# Reading side-chain swaps in a nanobody against a Streptomyces GAF domain

The target, a GAF domain-containing protein from Streptomyces: MNTGRLLLLPDDPEAPERERRLAARGLGAAPVPALDAHAARLAAGAGAPFAGVNFVHTDHQYLAGLHPPGVPAAARRVARAHGFSPYVVVRRKALVLDDVLDYPRFSPNEAVDFSGIRAYLGAPLTDHDGFVLGTLWAAAREPRDWGREALALVKTLAAEVAPLVRGTAGA

The starting nanobody: EVQLQASGGGLVQAGGSLRLSCAASRSVIRYMNVGWYRQAPGKQRELVASIAVGGVTNYPDSVKGRFAISRDNAENTVYLQMNSLKPEDTAVYYCNTEDPFGRSFWGQGTQVTVSS

In silico complex, binder last:
């Protein structure tokens, strides 16, 4: 039975163009080892158990980088509505949720109930012309005081992703 | 609270078919990967089919071509169509959901018995 949870996904008029750009680069359909490593750097620096790089497609998200690693390619697809990265992409701004349950806009998200996510820190991944392709994020199943250092770190590391994937074949 | 219920098992002759259902109490199958597993007496539980968010399916060689998994989001149900059944397919069948971070929910099993 549906519990009456609100679906709070924002309109995303840029989704068709994002899909085209991801396809042109060969992104969003397979794990990228360099992005797994990048997620691990964020996880270590932010002190978080989970981190990832996801590209936001029209009908799903793909975890091209993920920490901990070891998740097979087919299992790295998540629902378009899962989690908080779609909000980062549409708003084009970092999102800092020390405890998701403190935010009525985000607390109904299925990532809370089905994945147990309580804390989220995410920054947009911008193309060379400012277009947002996805997010670099860290997360935890307990509340977390992310702080200014972690926010600065995620923004710095997010800015490094676009250069890493411009070559696509060597990522 | 996520609850999964597997059903559709029974006794069937070798060469026959069965369709298993995994009904979810919540919309979880829309958002998570879903798998069918089986466990025969004295054996370890094994994956026999999975369907990812977005519809990508995977099967081990032992059932590939004979089993088909599908998802009906409107009914909150995942199906396992089992064709050309063999006595070695006899097992208790379970469904689960899993996210990429290792959190999972399991249903109770349903017995499938294939007679020769």
């Amino acid at each position: 039975m549906n519990t009456g949870r609100l679906l709070l996904l924002p309109d995303d008029p840029e989704a068709p163009e994002r899909e085209r750009r991801l396809a042109a680069r060969g992104l969003g359909a397979a794990p990228v080892p360099a992005l797994d490593a990048h997620a691990a750097r964020l996880a270590a620096g932010a002190g978080a158990p989970f981190a990832g790089v996801n590209f936001v497609h029209t009908d799903h998200q793909y975890l091209a980088g993920l920490h901990p690693p070891g998740v097979p390619a087919a299992a790295r697809r998540v629902a378009r509505a899962h989690g908080f990265s779609p909000y980062v992409v549409v708003r084009r701004k970092a999102l800092v949720l020390d405890d998701v349950l403190d935010y009525p806009r985000f607390s109904p998200n299925e990532a809370v109930d089905f994945s147990g996510i309580r804390a989220y820190l995410g920054a947009p991944l911008t193309d060379h012309d400012g277009f947002v392709l996805g997010t670099l994020w860290a997360a935890a199943r307990e509340p977390r005081d992310w702080g200014r250092e972690a926010l600065a770190l995620v923004k710095t590391l997010a800015a490094e992703v676009a250069p890493l994937v411009r070559g696509t074949a060597g990522a | 609270e996520v609850q999964l219920q597997a059903s559709g098992g029974g006794l069937v002759q070798a060469g026959g078919s069965l369709r298993l259902s995994c009904a979810a109490s919540r919309s979880v199958i829309r958002y998570m990967n879903v798998g069918w597993y089986r466990q025969a007496p004295g054996k370890q539980r094994e994956l026999v089919a999975s369907i990812a968010v977005g519809g990508v399916t995977n099967y081990p060689d032992s059932v590939k071509g004979r089993f088909a998994i599908s998802r009906d989001n409107a009914e909150n149900t995942v199906y396992l169509q089992m064709n050309s059944l063999k006595p070695e397919d006899t097992a208790v069948y379970y469904c689960n959901t899993e996210d990429p971070f290792g959190r999972s929910f399991w249903g109770q099993g349903t017995q499938v018995t294939v007679s020769s």

Numbering runs sequentially along each chain, with no antibody scheme. Every structure and binding effect here, however plausible, was computed rather than measured.

At the outset, the nanobody's CDR1 lay against target Glu110, Asp113 and Phe114, while CDR2 met the target loop from Arg77 to Ala79. CDR3 reached a hydrophobic patch formed by target Phe50, Leu63, Leu66 and Trp137. Each design was compared with the parent sequence, meaning the best one up to that point.

## Val53 to Ala

Val53 in CDR2 packed against target Arg77, Val78 and Ala79, and its backbone hydrogen-bonded to Arg77. The binder bearing Ala was predicted to fall far short of the parent sequence, with no reliable binding pose. Valine's two extra methyl groups probably supplied packing that this loop needed.

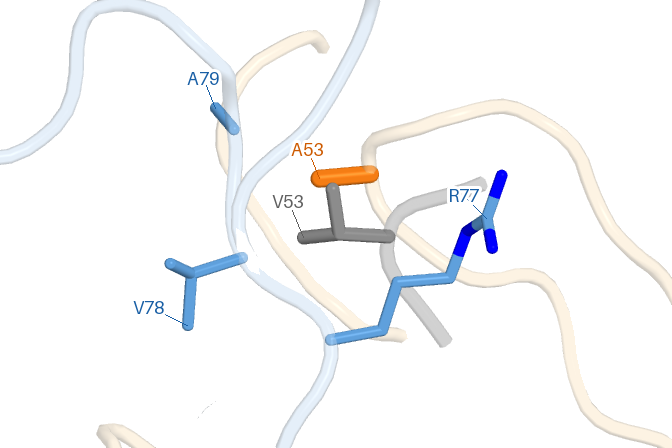
Val53 to Ala beside target Arg77, Val78 and Ala79, with the old side chain gray, the new one orange and target residues blue. Only one of the repeated predictions is pictured each time, with dashes for its possible hydrogen bonds; a bond that most other predictions lack is treated as absent in the text.

## Ala52 to Glu

Ala52, also in CDR2, only grazed target Ala74. The computed call for Glu was that binding dropped sharply, and no convincing complex emerged. Although target Arg77 was nearby, the space may have been too tight for a long, charged side chain.

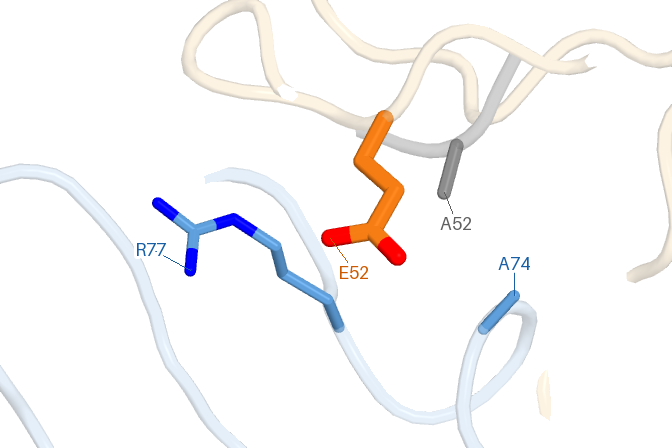
Ala52 to Glu near target Ala74 and Arg77.

## Gly54 to Asp

Gly54 in CDR2 lightly brushed target Arg77. For predicted binding, Asp was beneficial, and it entered the parent sequence.

Asp54 formed a salt bridge with Arg77 and packed against target His60. Binder Asn33 and Ala52 also gained contacts with Arg77, though Val53 lost its backbone hydrogen bond. A short acid likely suited this spot because it could pair with the arginine.

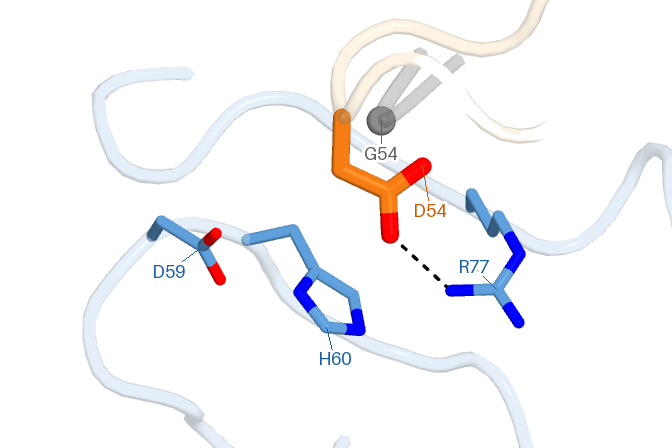
Gly54 to Asp with target Asp59, His60 and Arg77.

## Val28 to Pro

Val28 in CDR1 rested on target Phe114. The Pro design outperformed the parent sequence in the prediction and replaced it.

Pro28 itself hardly reached target Glu110. Binder Arg26 lost its salt bridge to target Asp113, and both Arg26 and Tyr31 left Phe114. In exchange, binder Thr97 met Phe114, Tyr31 met target Ala81, and Asn33 hydrogen-bonded to the backbone of target Ala74. That trade doesn't obviously explain the gain, but proline may have stiffened the loop in a useful shape.

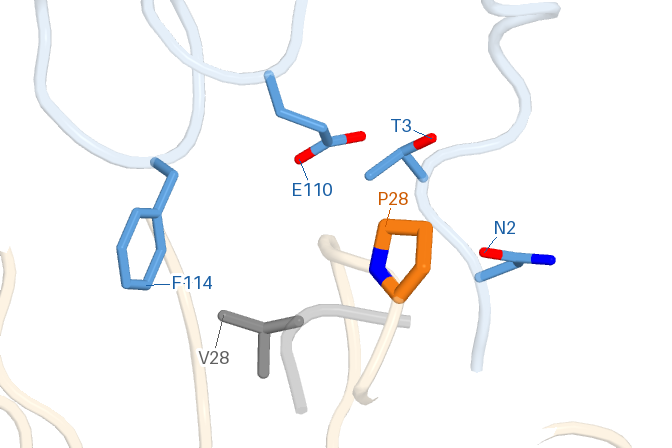
Val28 to Pro with target Glu110 and Phe114.

## Gly102 to Phe

Gly102 in CDR3 made only a glancing contact with target Val71. With Phe, modelled binding went down, so Gly stayed.

The ring packed on target Pro68, Gly70 and Val71, while binder Tyr31 lost target Ala81. The added packing may have come at some cost to the loop's fit.

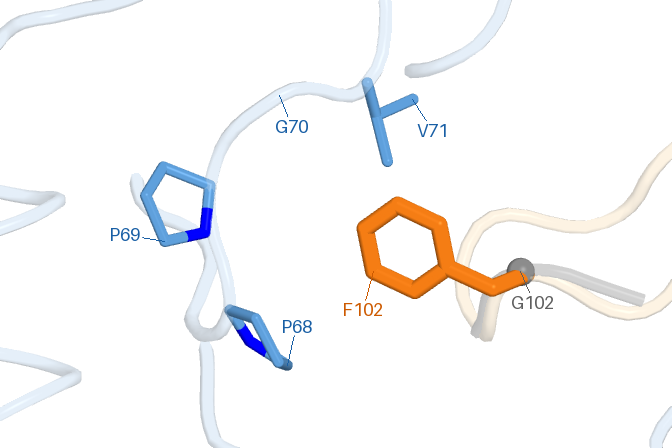
Gly102 to Phe beside target Pro68 through Val71.

## Asn33 to Phe and Ala52 to Glu

Asn33 in CDR1 hydrogen-bonded to the backbone of target Ala74 and Arg77, and Ala52 just touched Arg77. The pair was predicted to be very harmful and gave no dependable pose. Phe cannot make those side-chain hydrogen bonds, but Glu52 had already been damaging alone, so Phe33's share was unclear.

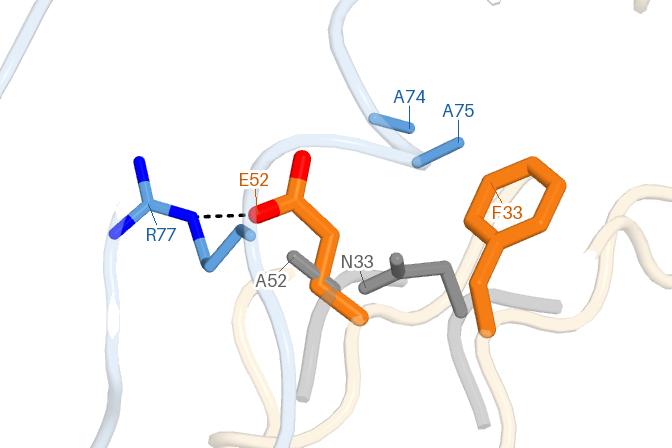
Asn33 to Phe and Ala52 to Glu near target Ala74, Ala75 and Arg77.

## Val53 to Ile and Asp54 to Gln

Val53 sat on target Arg77 through Ala79, while Asp54 met His60 and paired with Arg77. The binder bearing both swaps did far worse than the parent sequence computationally, and could not be placed with confidence. Gln removed the charge and Ile added bulk to a possibly snug site. Either could have been responsible.

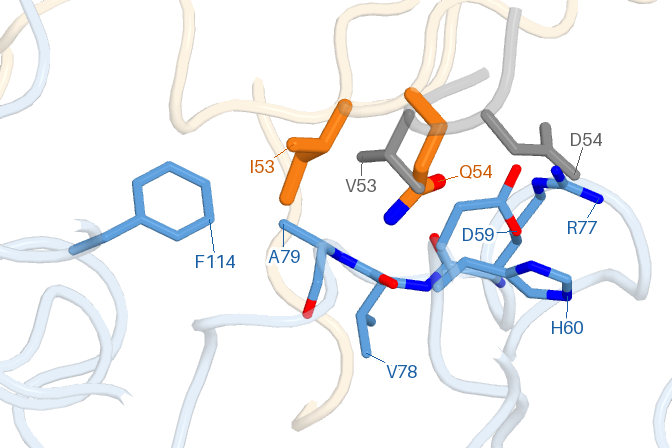
Val53 to Ile and Asp54 to Gln with target His60, Arg77, Val78 and Ala79.

## Arg30 to Lys

Arg30 in CDR1 had no lasting contact with the target. Predicted binding was flat with Lys, and the parent sequence stood. Lys made no steady contact either, though binder Tyr31 lost target Ala81. Exchanging positive residues outside the interface presumably changed little.

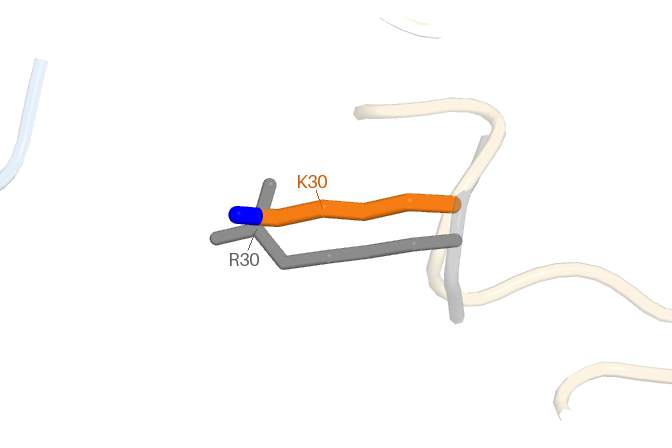
Arg30 to Lys, with no target residue close enough to draw.

## Tyr31 to His and Met32 to Leu

In CDR1, Tyr31 packed on target Ala79, Ala81 and Glu110, and Met32 on Phe114. Together the swaps helped modelled binding, and both were kept.

His31 gave up Ala81 but added a hydrogen bond to Glu110, while Leu32 stayed on Phe114. A smaller ring donating a hydrogen bond to the acid was a plausible source of the gain, though His31 was not tested alone.

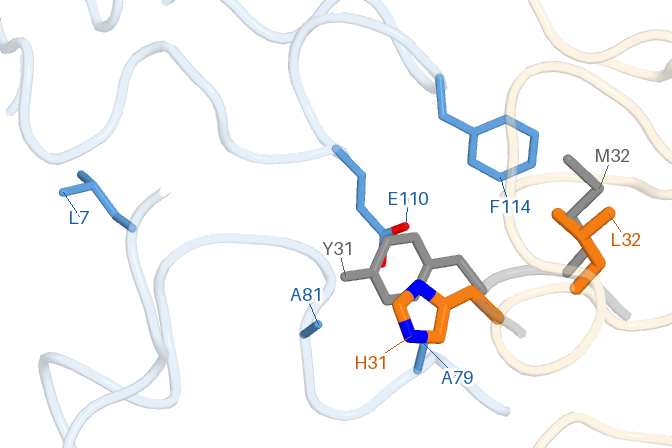
Tyr31 to His and Met32 to Leu with target Ala79, Ala81, Glu110 and Phe114.

## Glu98 to Leu and Gly102 to Phe

In CDR3, Glu98 lay against target Pro72, and Gly102 skimmed Val71. This design was predicted to beat the parent sequence and took its place.

Leu98 packed on target Pro72 and Ala75, and Phe102 again covered Pro68, Gly70 and Val71. Binder Ser27 and His31 gained contact with target Phe114 as Thr97 and Asp99 lost it, and Ala52 settled on target Ala74. Leucine probably suited the nonpolar surface better than an acid. Since Phe102 alone had hurt earlier, Leu98 may have driven the gain, or the ring may have needed its new surroundings.

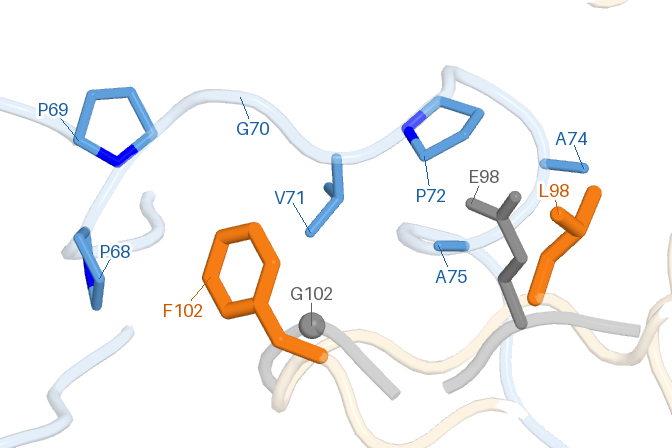
Glu98 to Leu and Gly102 to Phe along target Pro68 through Pro72, Ala74 and Ala75.

## Phe102 to Ile and Phe105 to Leu

Phe102 covered target Pro68, Gly70 and Val71, while Phe105, further along CDR3, grazed Asp113 and Phe114. Computed binding fell steeply, leaving no trustworthy pose. Branched Ile may have distorted the loop, or Phe105 may have supported it, but the two effects could not be separated.

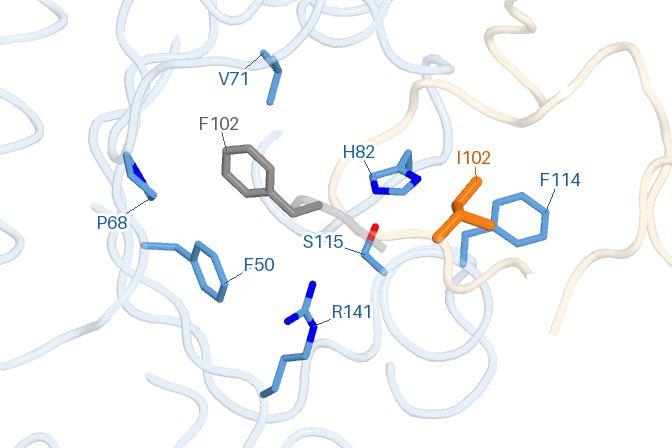
Phe102 to Ile laid onto the parent pose, with target Pro68 and Val71 among its neighbours.

## Pro100 to Ala

Pro100 in CDR3 packed on target Leu63, Leu66 and Val78. Ala was inconsequential for predicted binding, and Pro stayed.

Ala100 retained only Leu66, while binder Leu98 lost target Ala75 and Phe102 lost Gly70. Those contacts apparently contributed little.

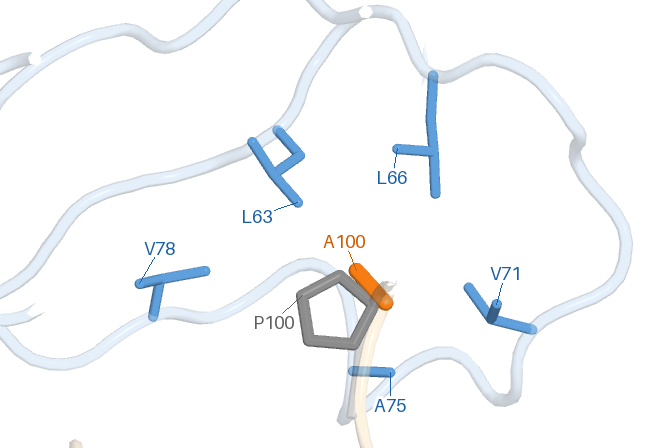
Pro100 to Ala near target Leu63, Leu66 and Val78.

## Leu32 to Met and Pro100 to Glu

Leu32 rested on target Phe114, and Pro100 on Leu63, Leu66 and Val78. The binder bearing both swaps was modelled to perform like the parent sequence, which was retained.

Met32 kept Phe114, and Glu100 packed on both leucines and hydrogen-bonded to target His82. Binder Phe101 gained target Ala139, but Val2, Leu98 and Asp99 each lost a contact. Having a polar partner may have let the acid sit beside this greasy patch.

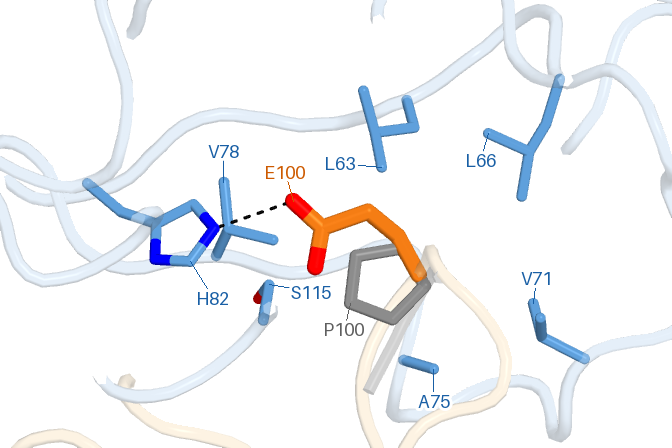
Pro100 to Glu with target Leu63, Leu66, Val78 and His82.

## Ser27 to Ile and Phe101 to Glu

Ser27 in CDR1 touched target Phe114. Phe101 in CDR3 nestled among target Phe50, Ser115, Ile117 and Trp137, with a backbone hydrogen bond to Arg141. The prediction was a large drop in binding, with no credible pose. Putting a charge into that largely hydrophobic pocket was the likelier cause, although Ile27 could have contributed.

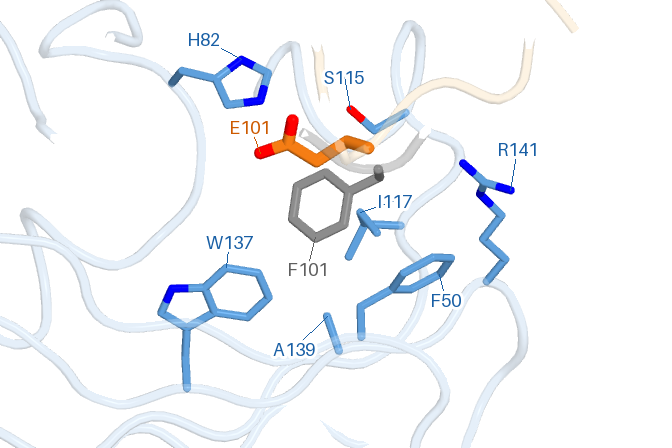
Phe101 to Glu among target Phe50, Ile117, Trp137 and Arg141.

## Asp54 to Ser

Asp54 hydrogen-bonded to target His60 and formed the salt bridge to Arg77. Ser was very harmful to expected binding, and the complex became uncertain. Losing the charge pair was the probable reason. The starting nanobody had managed with Gly here, so either glycine's flexibility had helped or the interface had come to depend on the acid.

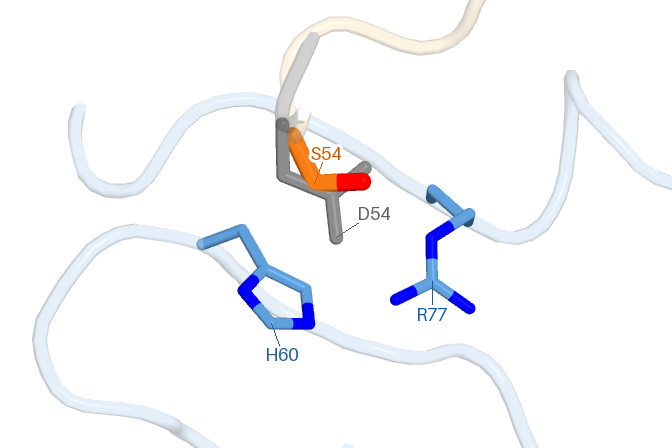
Asp54 to Ser laid onto the parent pose, beside target His60 and Arg77.

## Arg30 to Gly, Pro100 to Ala and Ser104 to Asp

Neither Arg30 in CDR1 nor Ser104 in CDR3 touched the target steadily, while Pro100 met target Leu63, Leu66 and Val78. The triple swap was predicted to outperform the parent sequence, and all three were kept.

Gly30 and Asp104 made no steady contacts, and Ala100 touched only Leu66. Binder His31, Leu98 and Phe102 each lost a contact, so the contacts don't explain the gain. Ala100 alone had been neutral, which hinted at an indirect effect of the other two on loop shape or charge.

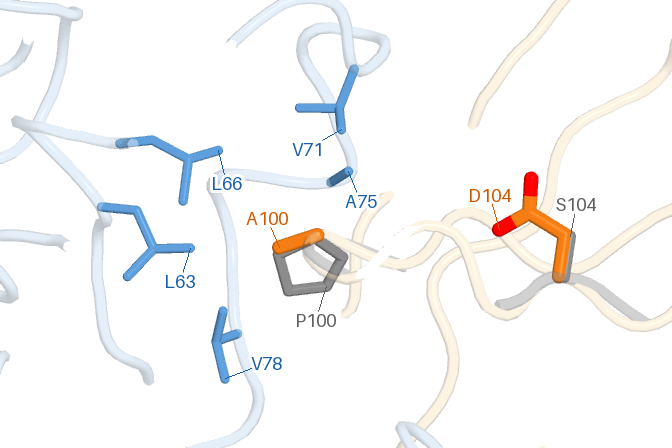
Pro100 to Ala and Ser104 to Asp, with target Leu63, Leu66 and Val78 among the residues drawn.

## What this target wants from a binder

That last design was the best overall, with a confidently modelled interface and far better predicted binding than the start. It carried Pro28, Gly30, His31, Leu32, Asp54, Leu98, Ala100, Phe102 and Asp104.

Its sequence: EVQLQASGGGLVQAGGSLRLSCAASRSPIGHLNVGWYRQAPGKQRELVASIAVDGVTNYPDSVKGRFAISRDNAENTVYLQMNSLKPEDTAVYYCNTLDAFFRDFWGQGTQVTVSS

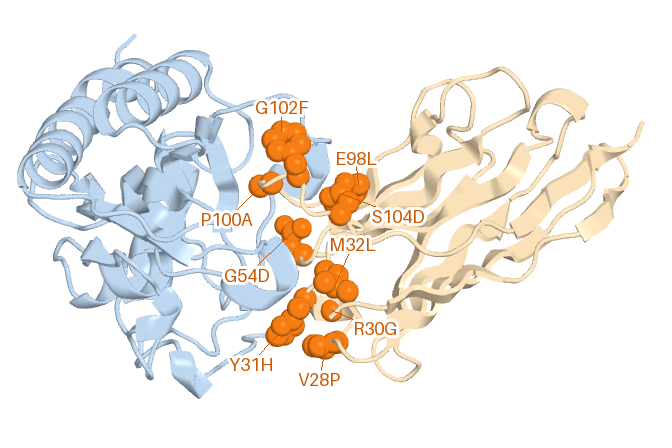
The final complex, with the target pale blue, the binder pale orange and changed side chains as orange spheres.

The predictions most clearly favor a precise CDR2 against the target's Arg77 loop: a small residue at binder position 52, valine at 53, and aspartate at 54 to engage Arg77 and His60.

With less direct evidence, they favor aromatic Phe101 in the target's Phe50 and Trp137 pocket, hydrophobic Leu98 on target Pro72, and Leu or Met at 32 on target Phe114. Phe102 was favored only in company with Leu98. Around these sat hydrogen bonds from binder His31 to Glu110, Asn33 to the backbone of Ala74 and Arg77, Asp99 to Ser115, and Arg103 to the Asp113 backbone. Proline was preferred to valine at 28, while position 100 tolerated Pro, Ala or Glu.

The predictions argue against Glu at 52, shrinking Val53, neutralizing Asp54 and, probably, putting charge at 101. They also warn against judging a swap by added contacts alone, since some designs gained packing and fared worse while others shed it and improved.